The target is the YjcQ protein from Coriobacteriia.

Target sequence: MARDDMHVIMYTILKYLYECLKSGIDPDPLKFSAEALGINERYWTAIVADLANRGYIRGVVVVHKPSGDVVQVVNPSVTIEGVEFMMENSMMQKALDFVKEAKSAIPFV

Starting binder sequence: SPEVERKVRAIAANMRTLARKGVTRVEFFLIVITTIPSLPSKVVKELLDEYDEVKAEVDAEEAQ

The two are predicted to dock like this:
Amino acid sequence: MARDDMHVIMYTILKYLYECLKSGIDPDPLKFSAEALGINERYWTAIVADLANRGYIRGVVVVHKPSGDVVQVVNPSVTIEGVEFMMENSMMQKALDFVKEAKSAIPFV
Amino acid sequence: SPEVERKVRAIAANMRTLARKGVTRVEFFLIVITTIPSLPSKVVKELLDEYDEVKAEVDAEEAQ
């Protein structure tokens, strides 16, 4: 992939949760599941666990098992730190700029 | 709602354009959720499945 896959995925999760927060909508965990994002469960688990461990999201339970970590999404939300990270990280801002440019090809949205 | 339906139709009508620009599944998903944050998960899945098909078609055409 020419663009950084991990930063796009992180941005997508954080942005979705931030839009839900601003709109007063309860987030739907199925919208940022591994299947929705098109990535394998282990990769998804690593990303979501790291976001939670860093304090960028909450409402996620990381269960450490001998077979590997398992993540349960209960009542997910983005934190202020997560919003600041999303807005200040240069690689995530590049993902936002690309999305804006691509989206401009869609009339009336 | 009519506004949501219009946005869904606009996204669906432009999938080939997005695919030609190299928009990946995750990037397409990002476009969908930032354009229509309230869209039901079932409809999001339908758009993603359709985009996968469109992307595969475009990629095959460009490989020739």
């Amino acid at each position: 992939m020419a663009r950084d896959d991990m930063h796009v995925i992180m941005y997508t999760i954080l942005k979705y949760l931030y839009e839900c927060l601003k709109s007063g909508i309860d987030p739907d965990p199925l919208k940022f599941s591994a299947e929705a994002l098109g990535i394998n469960e282990r990769y998804w688990t690593a990303i979501v666990a790291d976001l939670a461990n860093r304090g960028y999201i909450r409402g996620v339970v990381v269960v450490h098992k001998p077979s590997g970590d398992v993540v349960q999404v209960v009542n997910p939300s983005v934190t202020i730190e997560g919003v600041e990270f999303m807005m200040e990280n240069s690689m995530m801002q590049k993902a936002l700029d690309f999305v804006k440019e691509a989206k401009s090809a869609i009339p009336f949205v | 709602s009519p506004e949501v339906e219009r946005k869904v139709r606009a996204i669906a009508a432009n999938m080939r354009t997005l695919a030609r620009k190299g928009v990946t599944r995750v990037e397409f998903f990002l476009i969908v959720i930032t354009t229509i944050p309230s869209l039901p998960s079932k409809v999001v899945k339908e758009l993603l499945d359709e985009y996968d098909e469109v992307k595969a078609e475009v990629d095959a055409e460009e490989a020739q």

All structures and binding outcomes here are computed predictions, with no experiment behind them.

## Design 1

Are the binder edits N to V at position 14 and V to E at position 23 harmful or helpful to the complex?

Prediction: Very harmful, so the starting binder remains the baseline. Binder position 14 still touches target I106, while position 23 trades target F98 for A102 and a salt bridge with R3. Binder V26 and E27 lose target V8 and F98, respectively, suggesting that the new charge pair cannot repay the lost packing.

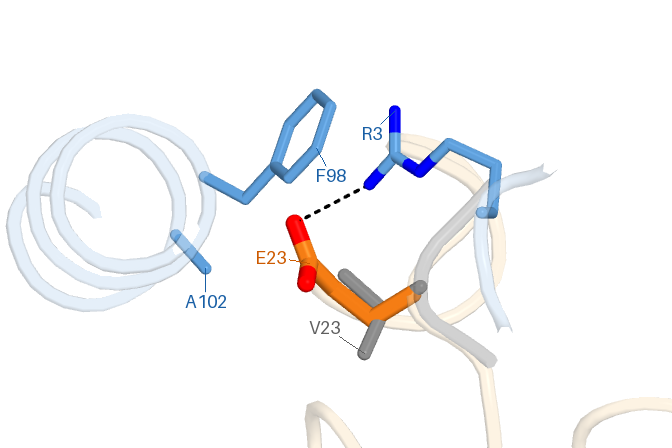
V to E at position 23, with the old side chain gray, the new one orange and target R3, F98 and A102 blue. Each close-up shows one of several predicted models, with close polar atoms joined by dashes; some don't hold up in repeat predictions, and the text doesn't count them.

## Design 2

Is binding lost with R to W at position 6 and R to V at position 25?

Prediction: Yes, modelled binding declines. Binder R6 hydrogen-bonds to the backbone of target F108, whereas W6 only rests against that residue. Binder R25 bonds to the backbone of target E35 and A36, whereas V25 has no lasting contact. Losing either arginine's bonds could explain the decline.

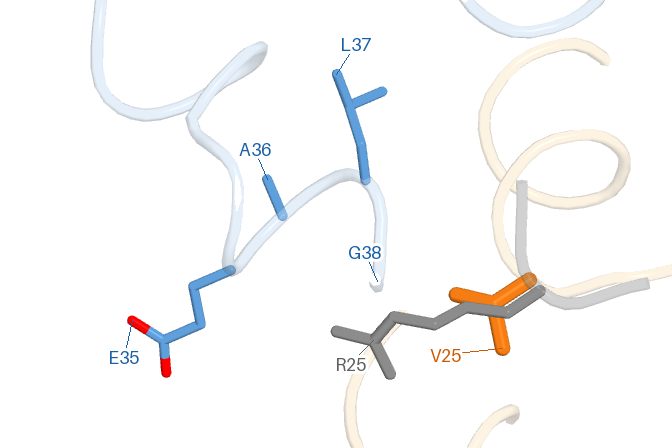
R to V at position 25, beside target E35, A36, L37 and G38.

## Design 3

How does a design with L to I at position 30 and I to V at position 33 compare with the baseline in affinity?

Prediction: Its computed affinity falls short. Binder position 30 still meets target Y11, T12 and V99, and position 33 still meets target Y16. Binder R25 loses its bond to target E35, but the contacts otherwise explain little.

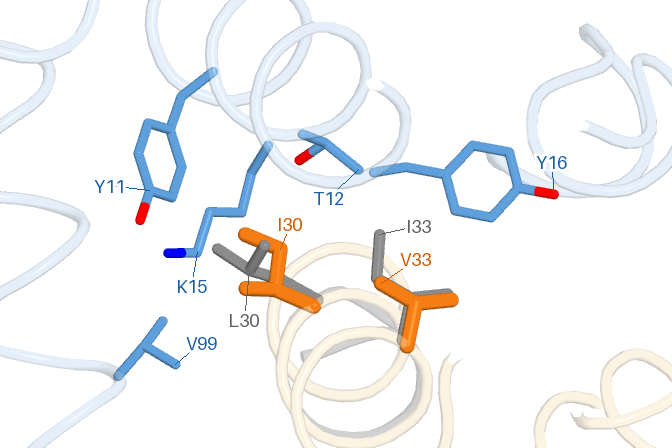
L to I at position 30 and I to V at position 33, with target Y11, T12, Y16 and V99.

## Design 4

Can a design with R to H at position 25 out-bind the baseline?

Prediction: No, it is expected to roughly tie, and the baseline stays. Histidine keeps the backbone bond to target A36, drops the one to E35 and lies against L37 and G38. One bond plus new packing appears to make up for arginine.

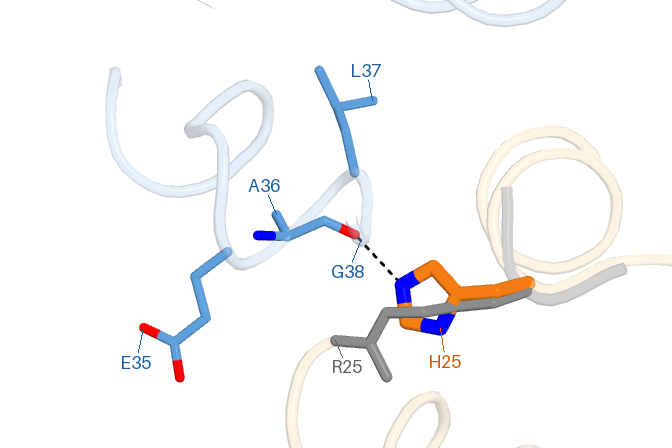
R to H at position 25, near target E35, A36, L37 and G38.

## Design 5

How is binding affected by K to M at position 7, V to Y at position 23 and S to M at position 41?

Prediction: Very negatively, in the model. Binder position 7 stays peripheral. Y23 keeps target F98 and adds packing and a backbone bond with target A102. M41 loses serine's hydrogen bond to target D28 and lies against target L30 and K31. Extra bulk may be unwelcome, but no single edit can be blamed.

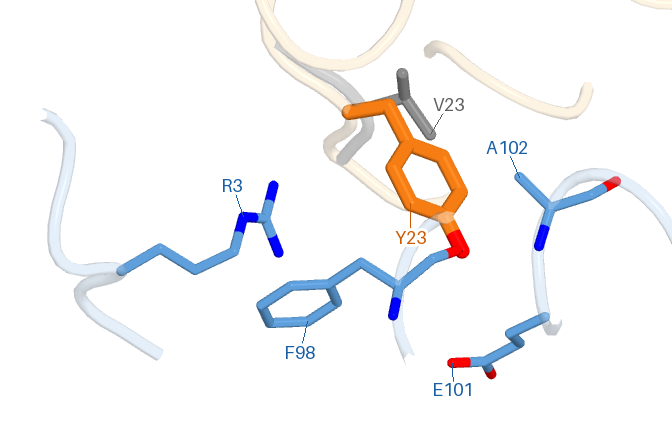
V to Y at position 23, with target R3, F98, E101 and A102.

## Design 6

Is binding preserved with V to A at position 23 and T to S at position 34?

Prediction: No, predicted binding is reduced. Binder A23 still reaches target F98, but S34 only grazes target K15, where threonine sat snugly. Both edits remove methyl groups, so less buried nonpolar surface is a plausible cause.

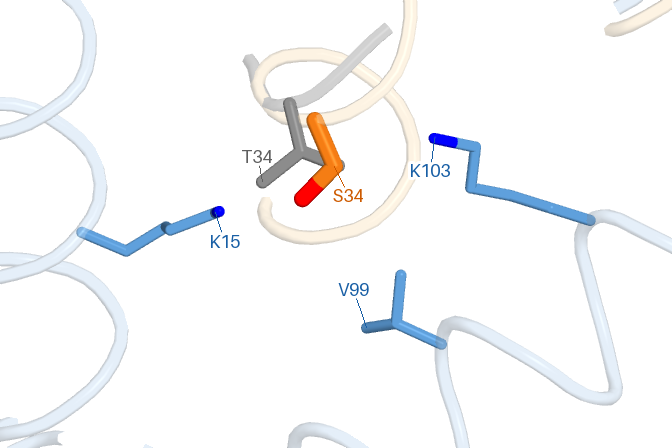
T to S at position 34, with target K15, V99 and K103.

## Design 7

Are E to W at position 27, S to N at position 41 and V to R at position 44 harmful or helpful?

Prediction: Severely harmful. In the baseline, binder E27 forms a salt bridge with target R3, S41 bonds to target D28, and V44 leans on target K31. The edited binder cannot be placed reliably, so the fate of each contact is unknown.

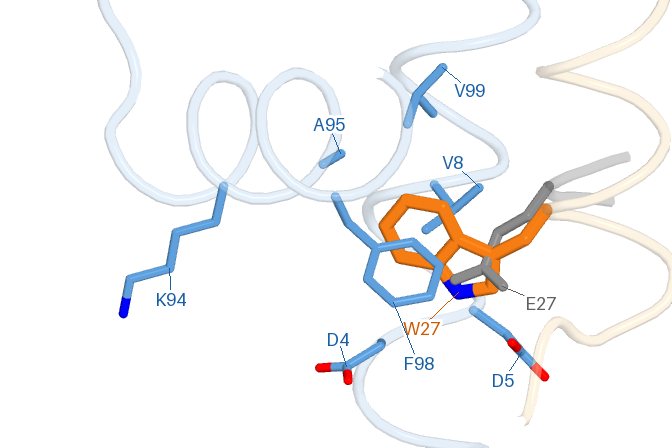
E to W at position 27, with target residues including V8, F98 and V99.

## Design 8

Is binding lost with T to Y at position 24, L to E at position 39 and S to Q at position 41?

Prediction: Yes, computed binding declines. Binder Y24 gains a hydrogen bond to target R3, and position 39 keeps its backbone bond to target K31. Q41 exchanges the bond to target D28 for contact with L30, as methionine did, hinting that long side chains suit this site poorly.

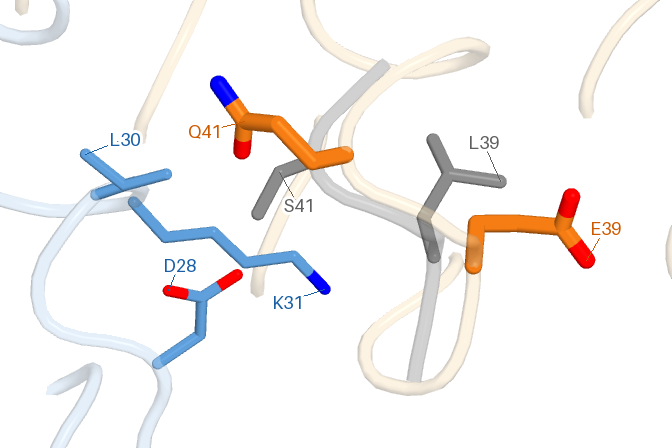
S to Q at position 41 and L to E at position 39, with target D28, L30 and K31.

## Design 9

How does affinity with K to Q at position 7 and L to F at position 30 compare with the baseline's?

Prediction: It is expected to fall short. Binder Q7 remains marginal. F30 keeps leucine's contacts with target Y11, T12 and V99 and adds L96. The ring may fit awkwardly, though the contacts show no clear cause.

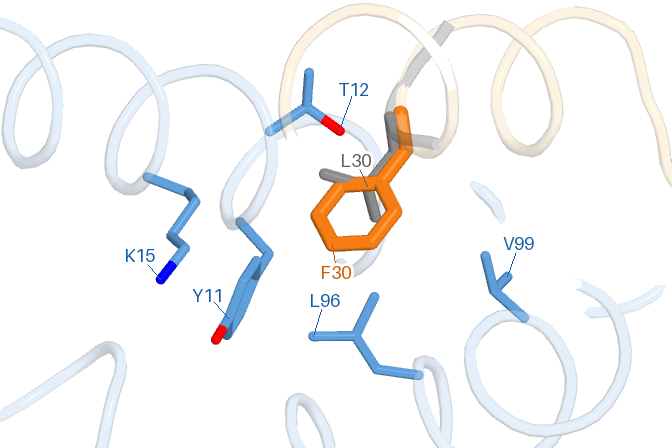
L to F at position 30, among target Y11, T12, L96 and V99.

## Design 10

Can a design with K to N at position 21 out-bind the baseline?

Prediction: No, its modelled binding is weaker. Binder K21 rests on target A102, while the shorter asparagine only brushes target F98 and A105. Binder V26 also loses target L37. Lysine's reach probably helps here.

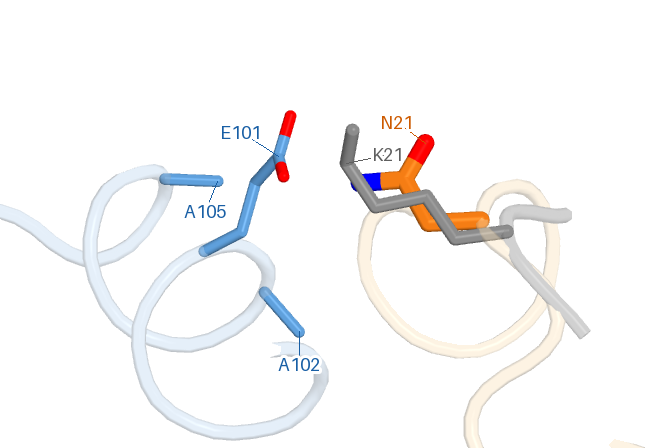
K to N at position 21, near target E101, A102 and A105.

## Design 11

How is binding affected by A to I at position 10, E to M at position 27 and I to T at position 31?

Prediction: Very negatively, with no dependable model of the complex. Binder A10 was peripheral, but E27 paired with target R3 and I31 covered target V99 and K103. Both designs that replace E27 lack a reliable placement, which implicates its salt bridge without isolating it.

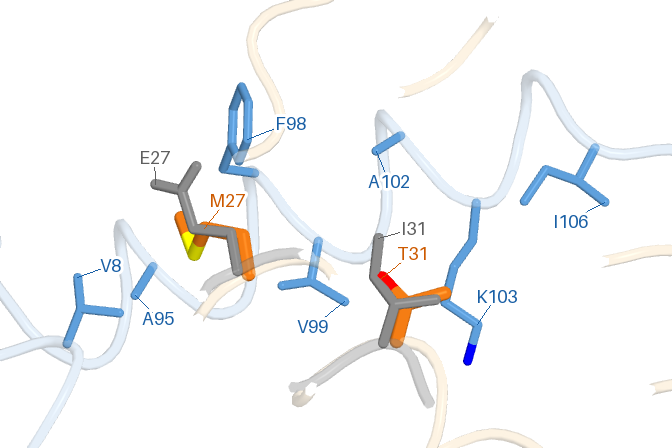
E to M at position 27 and I to T at position 31, with target F98, V99, A102 and K103.

## Design 12

Is binding preserved with L to N at position 30 and S to A at position 41?

Prediction: Preserved and greatly improved in the model, making this the new baseline. Binder N30 gives up target Y11, stays against T12 and V99, and gains a hydrogen bond to T12. An amide of about leucine's size plausibly suits that threonine's hydroxyl better than isoleucine or phenylalanine does. Binder A41 leaves target D28 and K31 for L30, while binder F29 gains target F32 and I33 gains target T12 and K31. Either edit, or both, could be responsible.

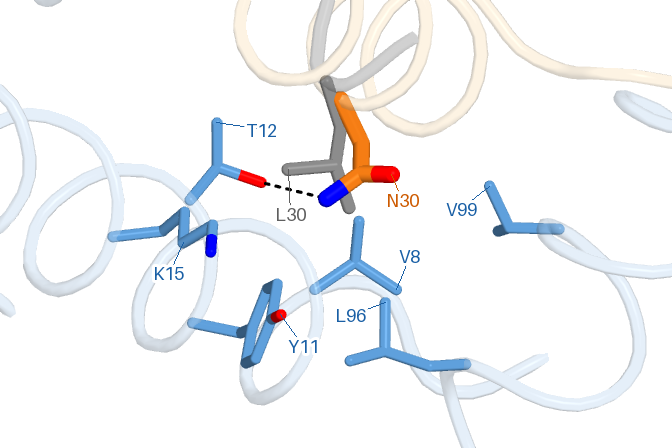
L to N at position 30, among target Y11, T12, L96 and V99.

## Design 13

Is S to E at position 38 harmful or helpful to the complex?

Prediction: Harmful. Binder S38, in a loop, only skims target K31, and glutamate finds no steady partner despite that nearby positive charge. Binder F29 loses target F32, but the cause of the decline is unclear.

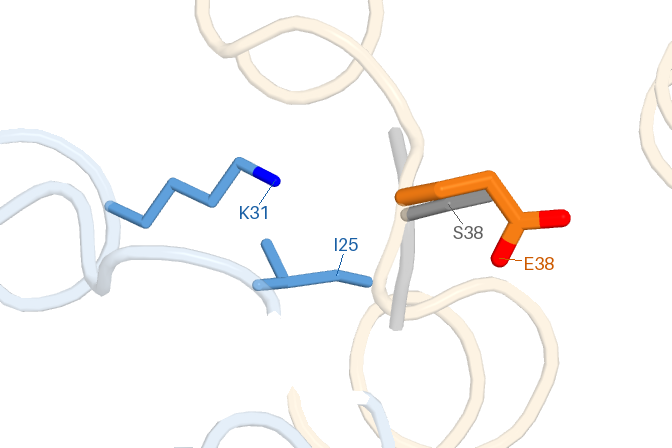
S to E at position 38, near target I25 and K31.

## Design 14

Is binding lost with K to M at position 21?

Prediction: Yes, predicted binding declines. Methionine keeps target A102 and adds F98, yet binder F29 and N30 lose packing with target F32 and T12, respectively. Length alone seems insufficient, so lysine's charge may matter too.

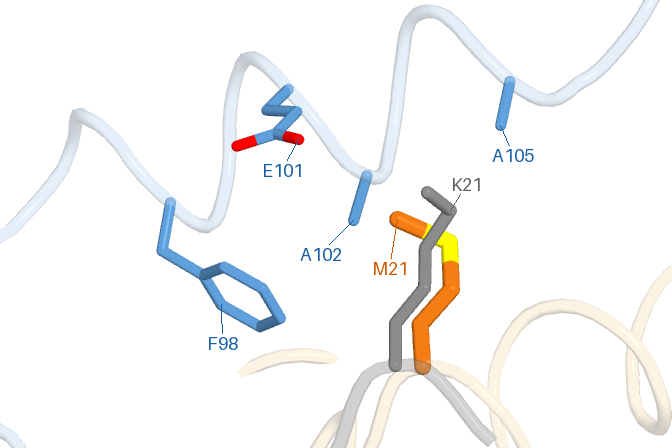
K to M at position 21, with target F98, E101, A102 and A105.

## Design 15

How does a design with K to I at position 21 and L to F at position 39 compare with the baseline in affinity?

Prediction: Its computed affinity falls far short. Binder I21 keeps target A102, and F39 adds packing with target Y16, E19 and K31. Meanwhile binder F29, I33 and P37 lose target F32, K31 and E19, respectively. The ring may displace its neighbors, compounding the loss of lysine.

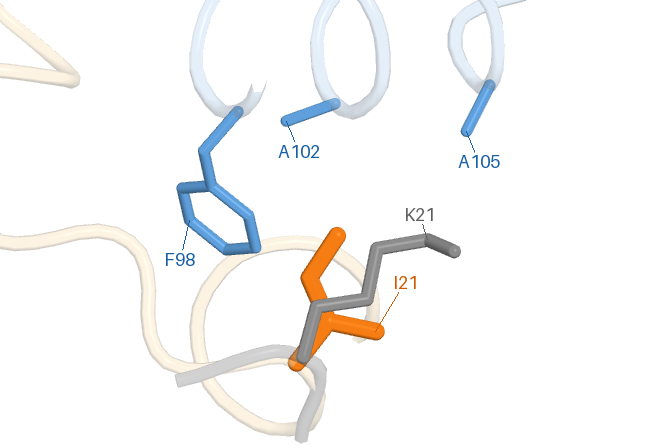
K to I at position 21, with target F98, A102 and A105.

## Design 16

Can a design with F to D at position 29 out-bind the baseline?

Prediction: Yes, it is expected to, and it becomes the baseline. Binder F29 pressed against target T12, K31, F32 and L37, which aspartate touches only lightly. However, binder V26, T35 and P37 gain packing with target L37, K103 and I25, respectively. Removing the ring may let the second helix settle, and a negative charge may suit nearby target K31.

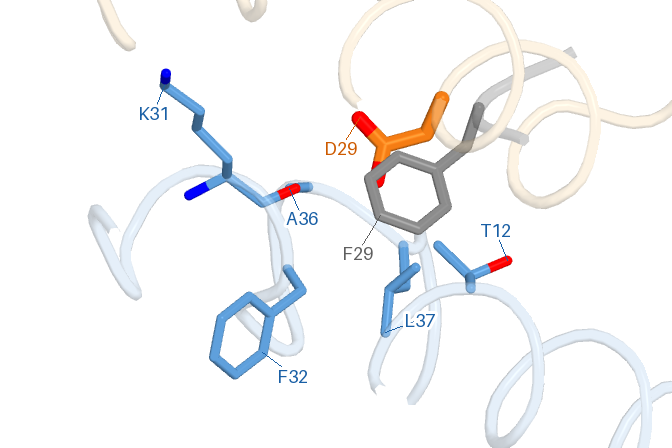
F to D at position 29, with target T12, K31, F32, A36 and L37.

## Design 17

How is binding affected by R to Y at position 25?

Prediction: Modelled binding drops sharply. Like histidine, tyrosine lies against target L37 and G38, but it keeps neither of arginine's backbone bonds to target E35 and A36. Binder L48 also loses target A36. At least one of those bonds appears necessary.

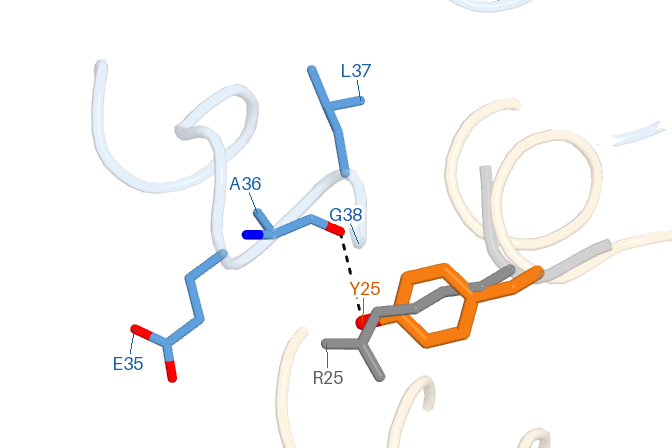
R to Y at position 25, beside target E35, A36, L37 and G38.

## Design 18

Is binding preserved with M to A at position 15, R to K at position 20 and K to R at position 45?

Prediction: Computed binding is preserved and improved, and all three edits are kept. Binder positions 15 and 20 have no lasting target contact before or after. In the third helix, K45 hardly reaches target E35, whereas R45 lies against it and forms a salt bridge. That is the likeliest explanation, although the edit is not tested alone.

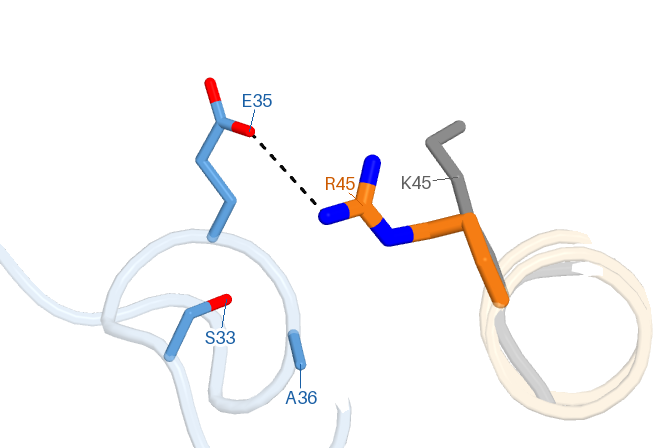
K to R at position 45, with target S33, E35 and A36.

## What the predictions favor

Design 18 is the best overall, with a confidently modelled interface and far better predicted binding than the start. It combines the edits of designs 12, 16 and 18.

Final binder sequence: SPEVERKVRAIAANARTLAKKGVTRVEFDNIVITTIPSLPAKVVRELLDEYDEVKAEVDAEEAQ

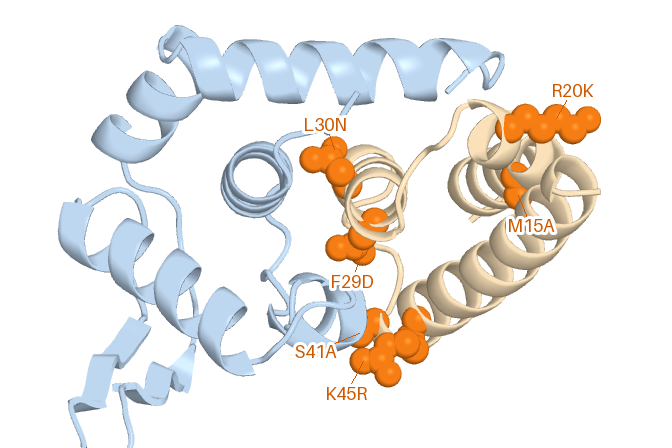
The final complex, with the target pale blue, the binder pale orange and side chains that differ from the start as orange spheres.

The predictions favor an interface centered on the binder's second helix. Nonpolar V26 covers target V8, I9 and L37, and I33 meets target Y16 and K31. Around them, the preferred side chains are polar: R25 bonding to the target backbone at E35 and A36, E27 pairing with target R3, N30 bonding to target T12, and aspartate in place of a ring at position 29. On the flanks, binder R6 bonds to the backbone of target F108, R45 pairs with target E35, and position 41 stays small. Lysine fares best at position 21, though it is not among the final design's main contacts.

The predictions disfavor removing both backbone bonds at binder position 25, replacing K21 or E27, placing glutamate at 38, and adding bulk at 23, 30, 39 or 41. Only the preferences at positions 21, 25, 29 and 38 rest on single edits, so the others are more tentative.